# Minibinder Mutations Against the S4 Domain-Containing Protein YaaA

## Target and binding site

The target was the S4 domain-containing protein YaaA from Lactococcus; S4 domains are small folds best known for binding RNA. The binder was an 89-residue helical minibinder. All structures and binding outcomes below were computed from models of the two proteins together, and none was measured.

Target sequence: MQNYILFEEYITLGKLLKELGLIATGGQAKAFLAAHEGDVFYNHTPETRRGKKCWEGDLLEIPSLDVAVTFCLASKEEMAEHVAQKEEKMRVAALVKKMNEENKASKPAKKVAPRFPGRR

Starting binder sequence: SKALRLFARYLADAMRRLARRLERFLRLYREAAEEGSEEAMREAVEEFRDFLREEAKAFKENYRRMLKEYAEEKRAKRSGKGGGHHHHQ

Predicted structure:
């Protein structure tokens, strides 16, 4: 059993599947749920809808994939960490965009991995 | 009985879900009324109604599962105990 931290009042099942890494894009949610029909349970009830809202205190299970998730509202501390991580992702995304613009003009060598130490 | 205990836990969890969603519904309805937003009031009602429909479906399925598991537990006890020890009238 793992706790999924909600930073809004709910998350849709399709978005949750993406956040758990079970699908790469939101568009894949319908195919995933169809392929796993009869193996996805929300509050002990079969669920097949990618738009299903997952609320605090509820339970999502996918037994064949050993997935069991309960939903918890973010604490003040967890919300602060979430905001900081979101800002970092935006900074990284802006860097990648800048690098892609440079790649159009030239093909620079790939950056060395040590720029992202394990602390983060 | 394990089946009965699991169903009792399901019921307790269902009541907790109902309490959380009723509270959300009442908050959204009040906020919509303060805004004068008929659309927001309608959305709040539809959300709570959809929740109630989902809970009714879940109850039926979990009740049926409890009955099935309870019957299986009785069958397993008969097999494990020679099929008759606890059926004296």
């Amino acid at each position: 059993m793992q706790n999924y931290i909600l930073f809004e009042e709910y998350i849709t099942l399709g978005k949750l599947l993406k956040e758990l890494g079970l699908i790469a894009t939101g568009g894949q949610a319908k195919a995933f749920l169809a392929a796993h029909e009869g193996d996805v349970f929300y509050n002990h009830t079969p669920e097949t809808r990618r738009g299903k809202k997952c609320w605090e205190g509820d339970l999502l299970e996918i037994p064949s994939l050993d997935v069991a998730v309960t939903f918890c509202l973010a604490s003040k501390e967890e919300m602060a960490e979430h905001v900081a991580q979101k800002e970092e992702k935006m900074r990284v995304a802006a860097l990648v965009k800048k690098m892609n613009e440079e790649n159009k003009a030239s093909k620079p060598a790939k950056k060395v991995a040590p720029r992202f130490p394990g602390r983060r | 009985s394990k089946a009965l205990r699991l169903f009792a836990r399901y019921l307790a969890d269902a009541m907790r879900r109902l309490a959380r969603r009723l509270e959300r519904f009442l908050r959204l309805y009040r906020e919509a009324a303060e805004e004068g937003s008929e659309e927001a009031m309608r959305e709040a009602v539809e959300e709570f109604r959809d929740f109630l429909r989902e809970e009714a479906k879940a109850f039926k399925e979990n009740y049926r599962r409890m009955l099935k598991e309870y019957a299986e537990e009785k069958r397993a006890k008969r097999s494990g105990k020679g099929g008759g020890h606890h059926h004296h009238q």

The site on the target was formed mostly by loops, with Gly57 and Asp58 contributed by strands. It mixed aromatic surface (Phe41, His44, Trp55), acidic residues (Glu9, Glu56, Asp58), basic residues (Arg49, Lys52) and the small loop residues Asn43, Thr45 and Pro46.

## R24D + R27T + E47R

This design carried three mutations: R24D and R27T on helix 1 of the binder, and E47R on helix 2. The starting design had no reliable modelled placement on the target, so no contacts could be assigned to the old residues.

Where R24D + R27T + E47R was made, the binder's predicted affinity slipped, and the starting design was kept. The new side chains had no dependable placement either. R24D and E47R both reversed a charge, but without contacts to compare, the cause stayed open.

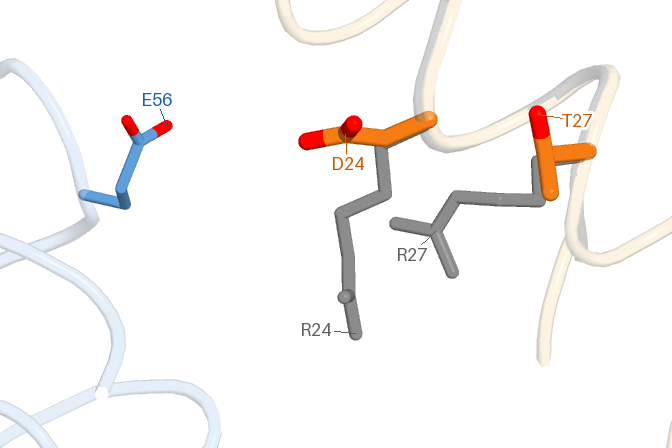
Close-up of R24D and R27T, with the old side chains in gray, the new ones in orange and target residue Glu56 in blue; the old binder is laid onto the new pose. Throughout, dashed lines are the polar contacts of just the one model drawn; the description keeps to bonds found in a majority of the models.

## Y10F

The single mutation Y10F removed the hydroxyl group from an aromatic residue on helix 1. Tyr10 had no contact that could be assigned with confidence.

Relative to the best design so far, the predicted affinity was raised by a large margin, and Y10F was carried forward. The complex now had a confident modelled pose, in which binder Phe10 packed against target His44. A likely reason is that the purely nonpolar ring suited this contact better than one bearing a polar hydroxyl.

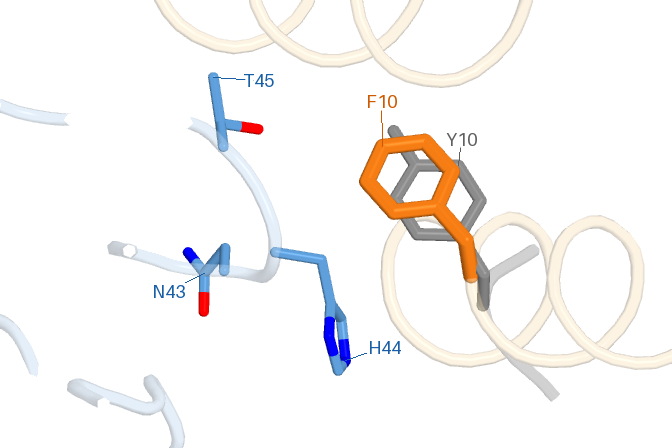
Close-up of Y10F with target residues Asn43, His44 and Thr45.

## F10T + R24S + E54M

Three contacting residues of the binder changed together. Phe10 had packed on target His44, and Arg24 on target Glu9 and Trp55. Glu54, on helix 2, had formed salt bridges with target Arg49 and Lys52, although it also sat near the like-charged target Glu47.

F10T + R24S + E54M on this binder was predicted to bind the target far more loosely, and the mutations were dropped. No trustworthy pose remained. The design gave up an aromatic ring, a positive charge and a negative charge at once, which probably weakened the interface, but the three effects cannot be separated.

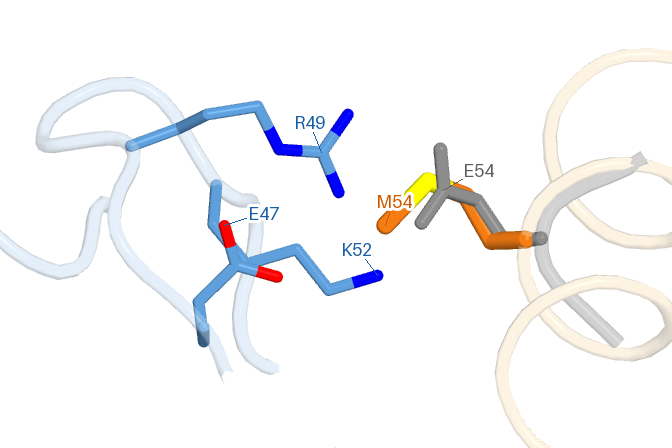
Close-up of E54M with target residues Glu47, Arg49 and Lys52, the variant laid onto the earlier design's pose.

## F51Y

F51Y added a hydroxyl group to an aromatic residue on helix 2. Phe51 had made no steady contact with the target.

Where F51Y was made, the binder's predicted affinity slipped, and Phe51 was retained. Tyr51 made no steady contact either, so the interface does not explain the loss. An effect within the binder itself is possible but was not shown.

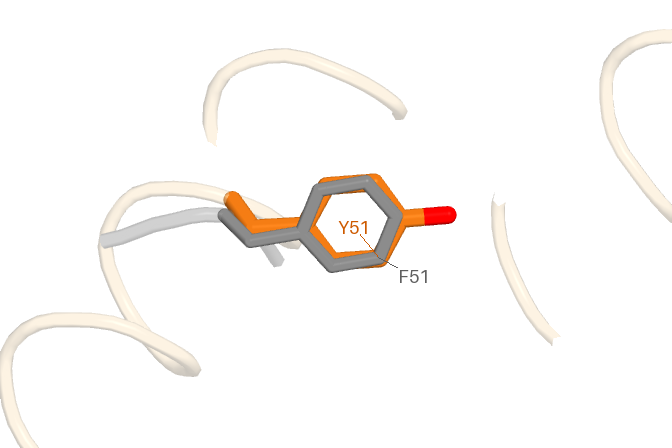
Close-up of F51Y, with no target residue close enough to be drawn.

## E47Q + K57N + R65K

All three mutations lay on helix 2. Binder Glu47 had packed on target Trp55, Lys57 had sat near the like-charged target Arg49, and the Arg65 side chain had hydrogen-bonded to the backbone of target His44.

Relative to the best design so far, the predicted affinity was lowered by a large margin, and the three mutations were not kept. Gln47 had only a marginal contact with Trp55, while Asn57 and Lys65 had no steady contact. K57N relieved a charge clash, yet the design still lost; the weakened contacts at 47 and 65 probably outweighed any gain.

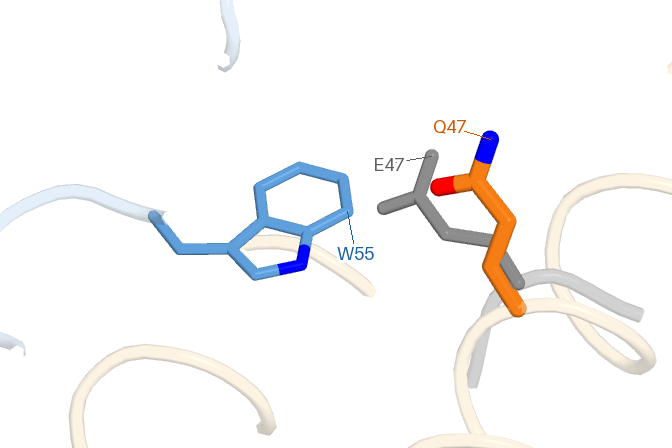
Close-up of E47Q with target residue Trp55.

## R21N + R24G + E47L

These mutations surrounded one target residue: binder Arg21, Arg24 and Glu47 had all packed on target Trp55, and Arg24 had also reached target Glu9.

R21N + R24G + E47L on this binder was predicted to bind the target far more loosely, so the best design so far was unchanged. The model offered no dependable pose. The likely reason is the loss of long, charged side chains around Trp55, although the share of each is unknown.

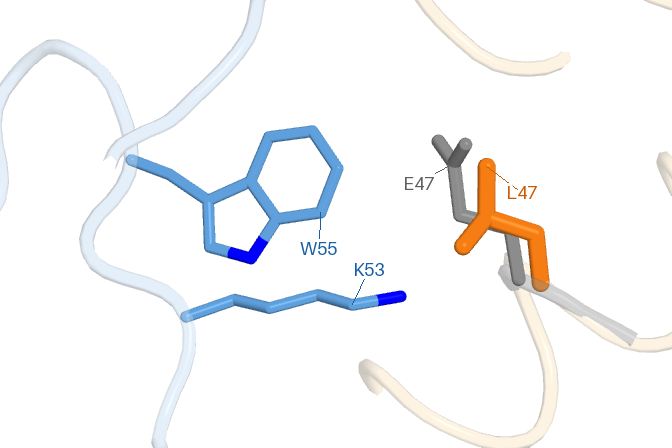
Close-up of E47L with target residues Lys53 and Trp55, the variant laid onto the earlier design's pose.

## F10G + R24Q + A58D

Phe10 had packed on target His44 and Arg24 on target Glu9 and Trp55. Ala58, a small residue on helix 2, had packed on target Thr45.

Where F10G + R24Q + A58D was made, the binder's predicted affinity slipped badly, and the mutations were set aside. No contacts could be read with confidence. The design lost a ring and a positive charge, and gained a negative charge where a small nonpolar residue had fitted; any of these could have contributed.

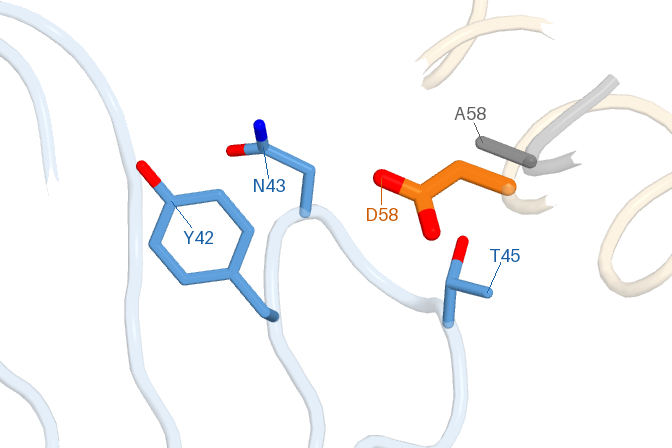
Close-up of A58D with target residues Tyr42, Asn43 and Thr45, the variant laid onto the earlier design's pose.

## R24V

Here R24V stood alone. Arg24 had packed on target Glu9 and Trp55.

Relative to the best design so far, the predicted affinity was lowered by a large margin, and Arg24 was retained. Val24 had no confident placement. Because nothing else changed, the predicted loss belongs to this position. Valine is shorter and uncharged, so it probably could not replace arginine beside an acidic residue and a large aromatic one.

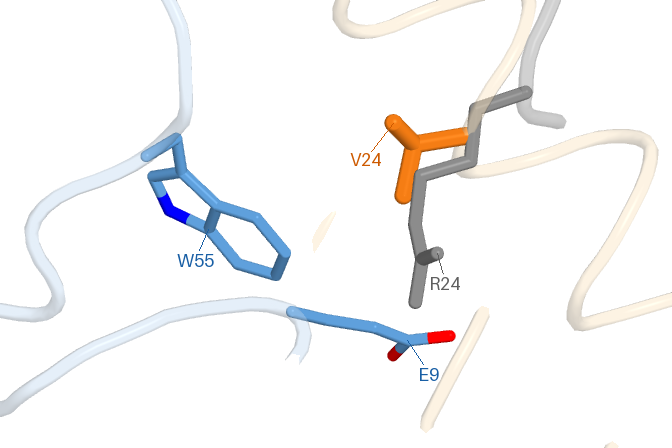
Close-up of R24V with target residues Glu9 and Trp55.

## F10S + R20V + E61Q

Phe10 had packed on target His44, and Glu61, on helix 2, on target Thr45. Arg20 had made several contacts: a salt bridge with target Asp58, side-chain hydrogen bonds to the backbone of target Glu56 and Gly57, and packing on Gly57.

F10S + R20V + E61Q on this binder was predicted to bind the target far more loosely, and it was not carried forward. The pose was no longer reliable. Valine can form neither the salt bridge nor the side-chain hydrogen bonds of arginine, a probable contributor alongside the lost aromatic ring.

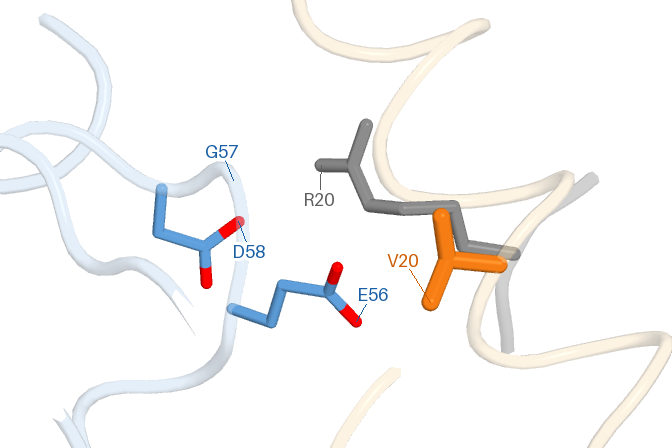
Close-up of R20V with target residues Glu56, Gly57 and Asp58, the variant laid onto the earlier design's pose.

## M15P + R16K + R49D

M15P and R16K lay on helix 1, and R49D on helix 2. None of the three old residues had made steady contact with the target.

Where M15P + R16K + R49D was made, the binder's predicted affinity climbed, and all three mutations were carried forward. The new residues made no steady contact themselves. Elsewhere, binder Arg9 now packed on target His44, Phe10 moved its packing from His44 to Asn43, and Arg65 packed on target Pro46; Glu54 no longer sat near target Glu47. These shifts may account for the gain, but they do not show which mutation mattered.

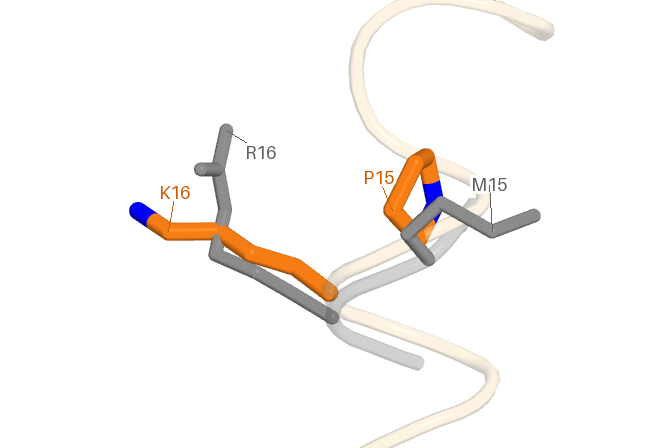
Close-up of M15P and R16K, with no target residue close enough to be drawn.

## L6R + R21N + S37D

Leu6, on helix 1, had packed on target Phe41 and His44, and Arg21 on target Trp55. Ser37, in the loop between the helices, had made no steady contact.

Relative to the best design so far, the predicted affinity was lowered by a large margin, and the mutations were dropped. No sound pose was left. L6R put a charge where a nonpolar side chain had met aromatic residues, a plausible source of trouble, though R21N also removed a contacting residue.

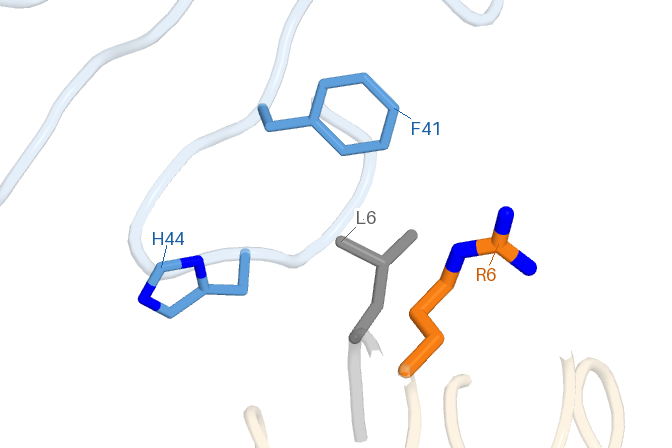
Close-up of L6R with target residues Phe41 and His44, the variant laid onto the earlier design's pose.

## R17L + R21V + R65I

Three arginines became nonpolar residues. Arg17 had packed on target Asn43, Arg21 on target Trp55 and Arg65 on target Pro46.

R17L + R21V + R65I on this binder was predicted to bind the target far more loosely, and the arginines were retained. None of the replacements had a confident placement. Losing three long, charged side chains from a site with polar and acidic surface probably hurt, but no single position can be blamed.

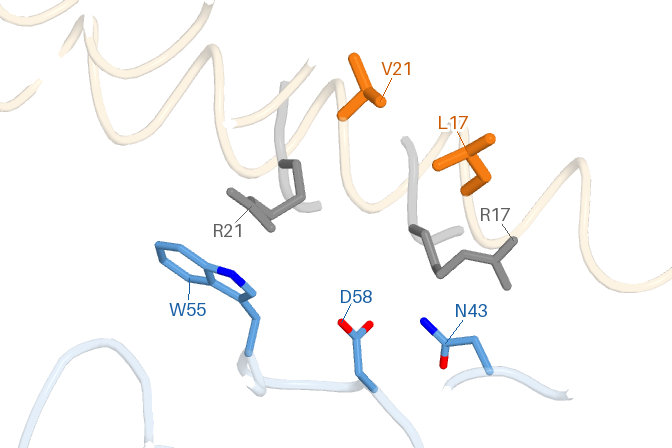
Close-up of R17L and R21V with target residues Asn43, Trp55 and Asp58, the variant laid onto the earlier design's pose.

## L6V + E61P + N62K

Leu6 had packed on target Phe41 and His44, and Glu61 on target Thr45. Asn62 had hydrogen-bonded to Thr45.

Where L6V + E61P + N62K was made, the binder's predicted affinity slipped badly, and the mutations were rejected. The modelled pose was not dependable. Proline disfavors the interior of a helix, so E61P may have disturbed helix 2; the smaller Val6 and the charged Lys62 may also have played a part.

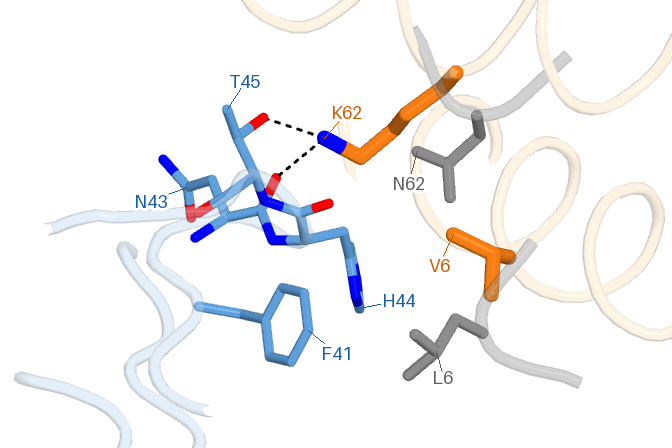
Close-up of L6V and N62K with target residues Phe41, Asn43, His44 and Thr45.

## A71E

A71E placed a negative charge late on helix 2. Ala71 had made no steady contact with the target.

Relative to the best design so far, the predicted affinity was lowered by a large margin, and Ala71 was kept. Glu71 touched nothing steadily, while binder Arg24 gained a salt bridge with target Glu9. That gain runs against the outcome, so the contacts leave the loss unexplained.

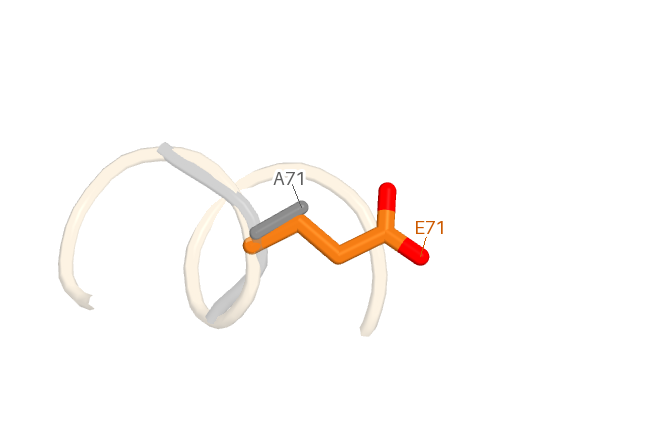
Close-up of A71E, with no target residue close enough to be drawn and the old binder laid onto the new pose.

## E61H

E61H was a single mutation on helix 2. Glu61 had packed on target Thr45.

E61H on this binder was predicted to bind the target far more loosely, and Glu61 was retained. His61 still packed on Thr45 and added target Pro46, and Arg24 gained a salt bridge with target Glu9. Phe10 moved from Asn43 back to His44, however, and Arg65 lost Pro46. The contacts do not clearly explain so large a drop.

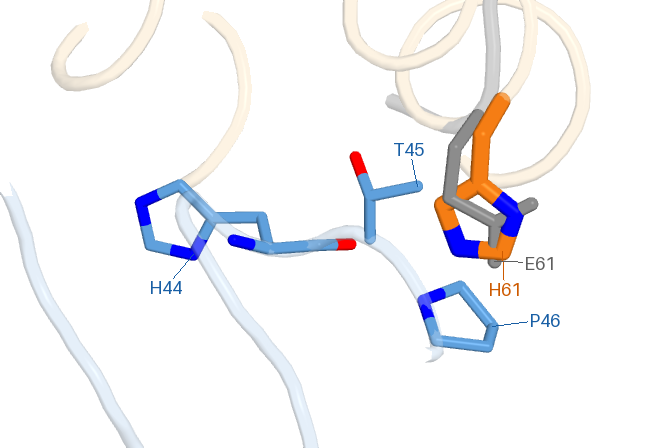
Close-up of E61H with target residues His44, Thr45 and Pro46, the old binder laid onto the new pose.

## R21I + R24T + N62T

Arg21 had packed on target Trp55, Arg24 on target Glu9 and Trp55, and Asn62 had hydrogen-bonded to target Thr45.

Where R21I + R24T + N62T was made, the binder's predicted affinity slipped badly, and the mutations were not kept. No reliable contacts remained. The loss of two positive charges near Glu9 and Trp55 is a likely contributor, while the effect of N62T cannot be isolated.

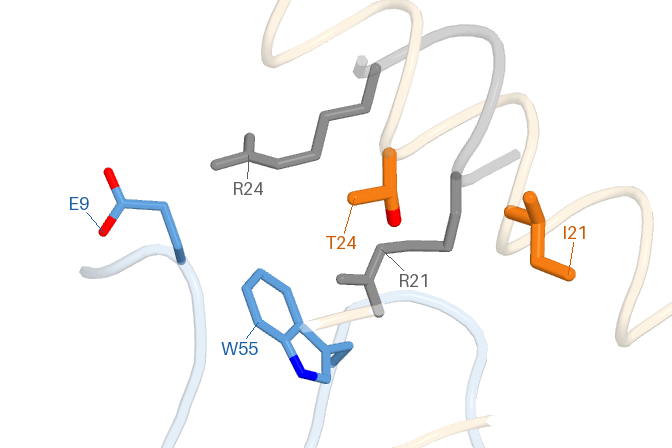
Close-up of R21I and R24T with target residues Glu9 and Trp55, the variant laid onto the earlier design's pose.

## Final design

The overall best design combined Y10F with M15P + R16K + R49D. It was predicted to bind far better than the starting design, with a confident modelled interface.

Final binder sequence: SKALRLFARFLADAPKRLARRLERFLRLYREAAEEGSEEAMREAVEEFDDFLREEAKAFKENYRRMLKEYAEEKRAKRSGKGGGHHHHQ

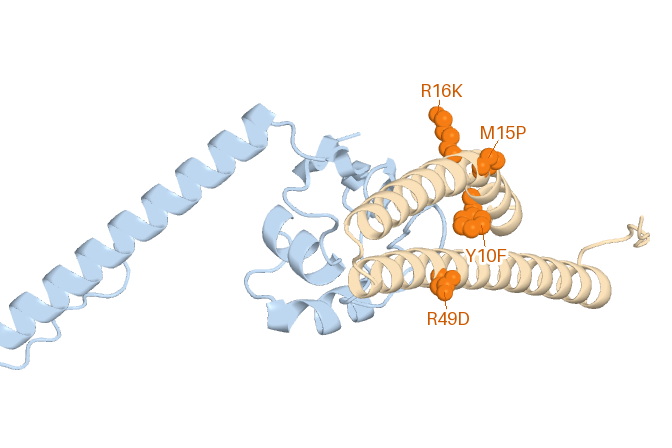
The whole final complex, with the target in pale blue, the binder in pale orange and the side chains that differ from the start shown as orange spheres.

## What this target wants from a binder

The predictions favor a helix 1 with a nonpolar face beside target Phe41, Asn43 and His44. Position 10 favors phenylalanine: tyrosine was clearly worse in a direct comparison, and threonine, glycine and serine appeared only in losing combinations. Leucine is favored at position 6, with less certainty, since arginine and valine there were never tried alone.

Further along helix 1, the predictions favor long, positively charged side chains. Arg24, near Glu9 and Trp55, has the firmest support because R24V lost heavily by itself. Arg20, facing Asp58, and Arg17 and Arg21 fit the same pattern, but their replacements always came with other mutations.

On helix 2, Glu47 beside Trp55 and Glu54 beside Arg49 and Lys52 suit acidic side chains, while Ala58, Asn62 and Arg65 are best left in place around Thr45 and Pro46. Evidence for all five comes from combinations. Glu61 is better supported, since even histidine, which kept the Thr45 contact, lost heavily.

The predictions advise against small or polar replacements at position 10, uncharged ones at position 24, and stripping several contacting residues at once. Positions away from the interface also matter: F51Y and A71E both lost without a visible cause, while M15P + R16K + R49D gained without touching the target directly.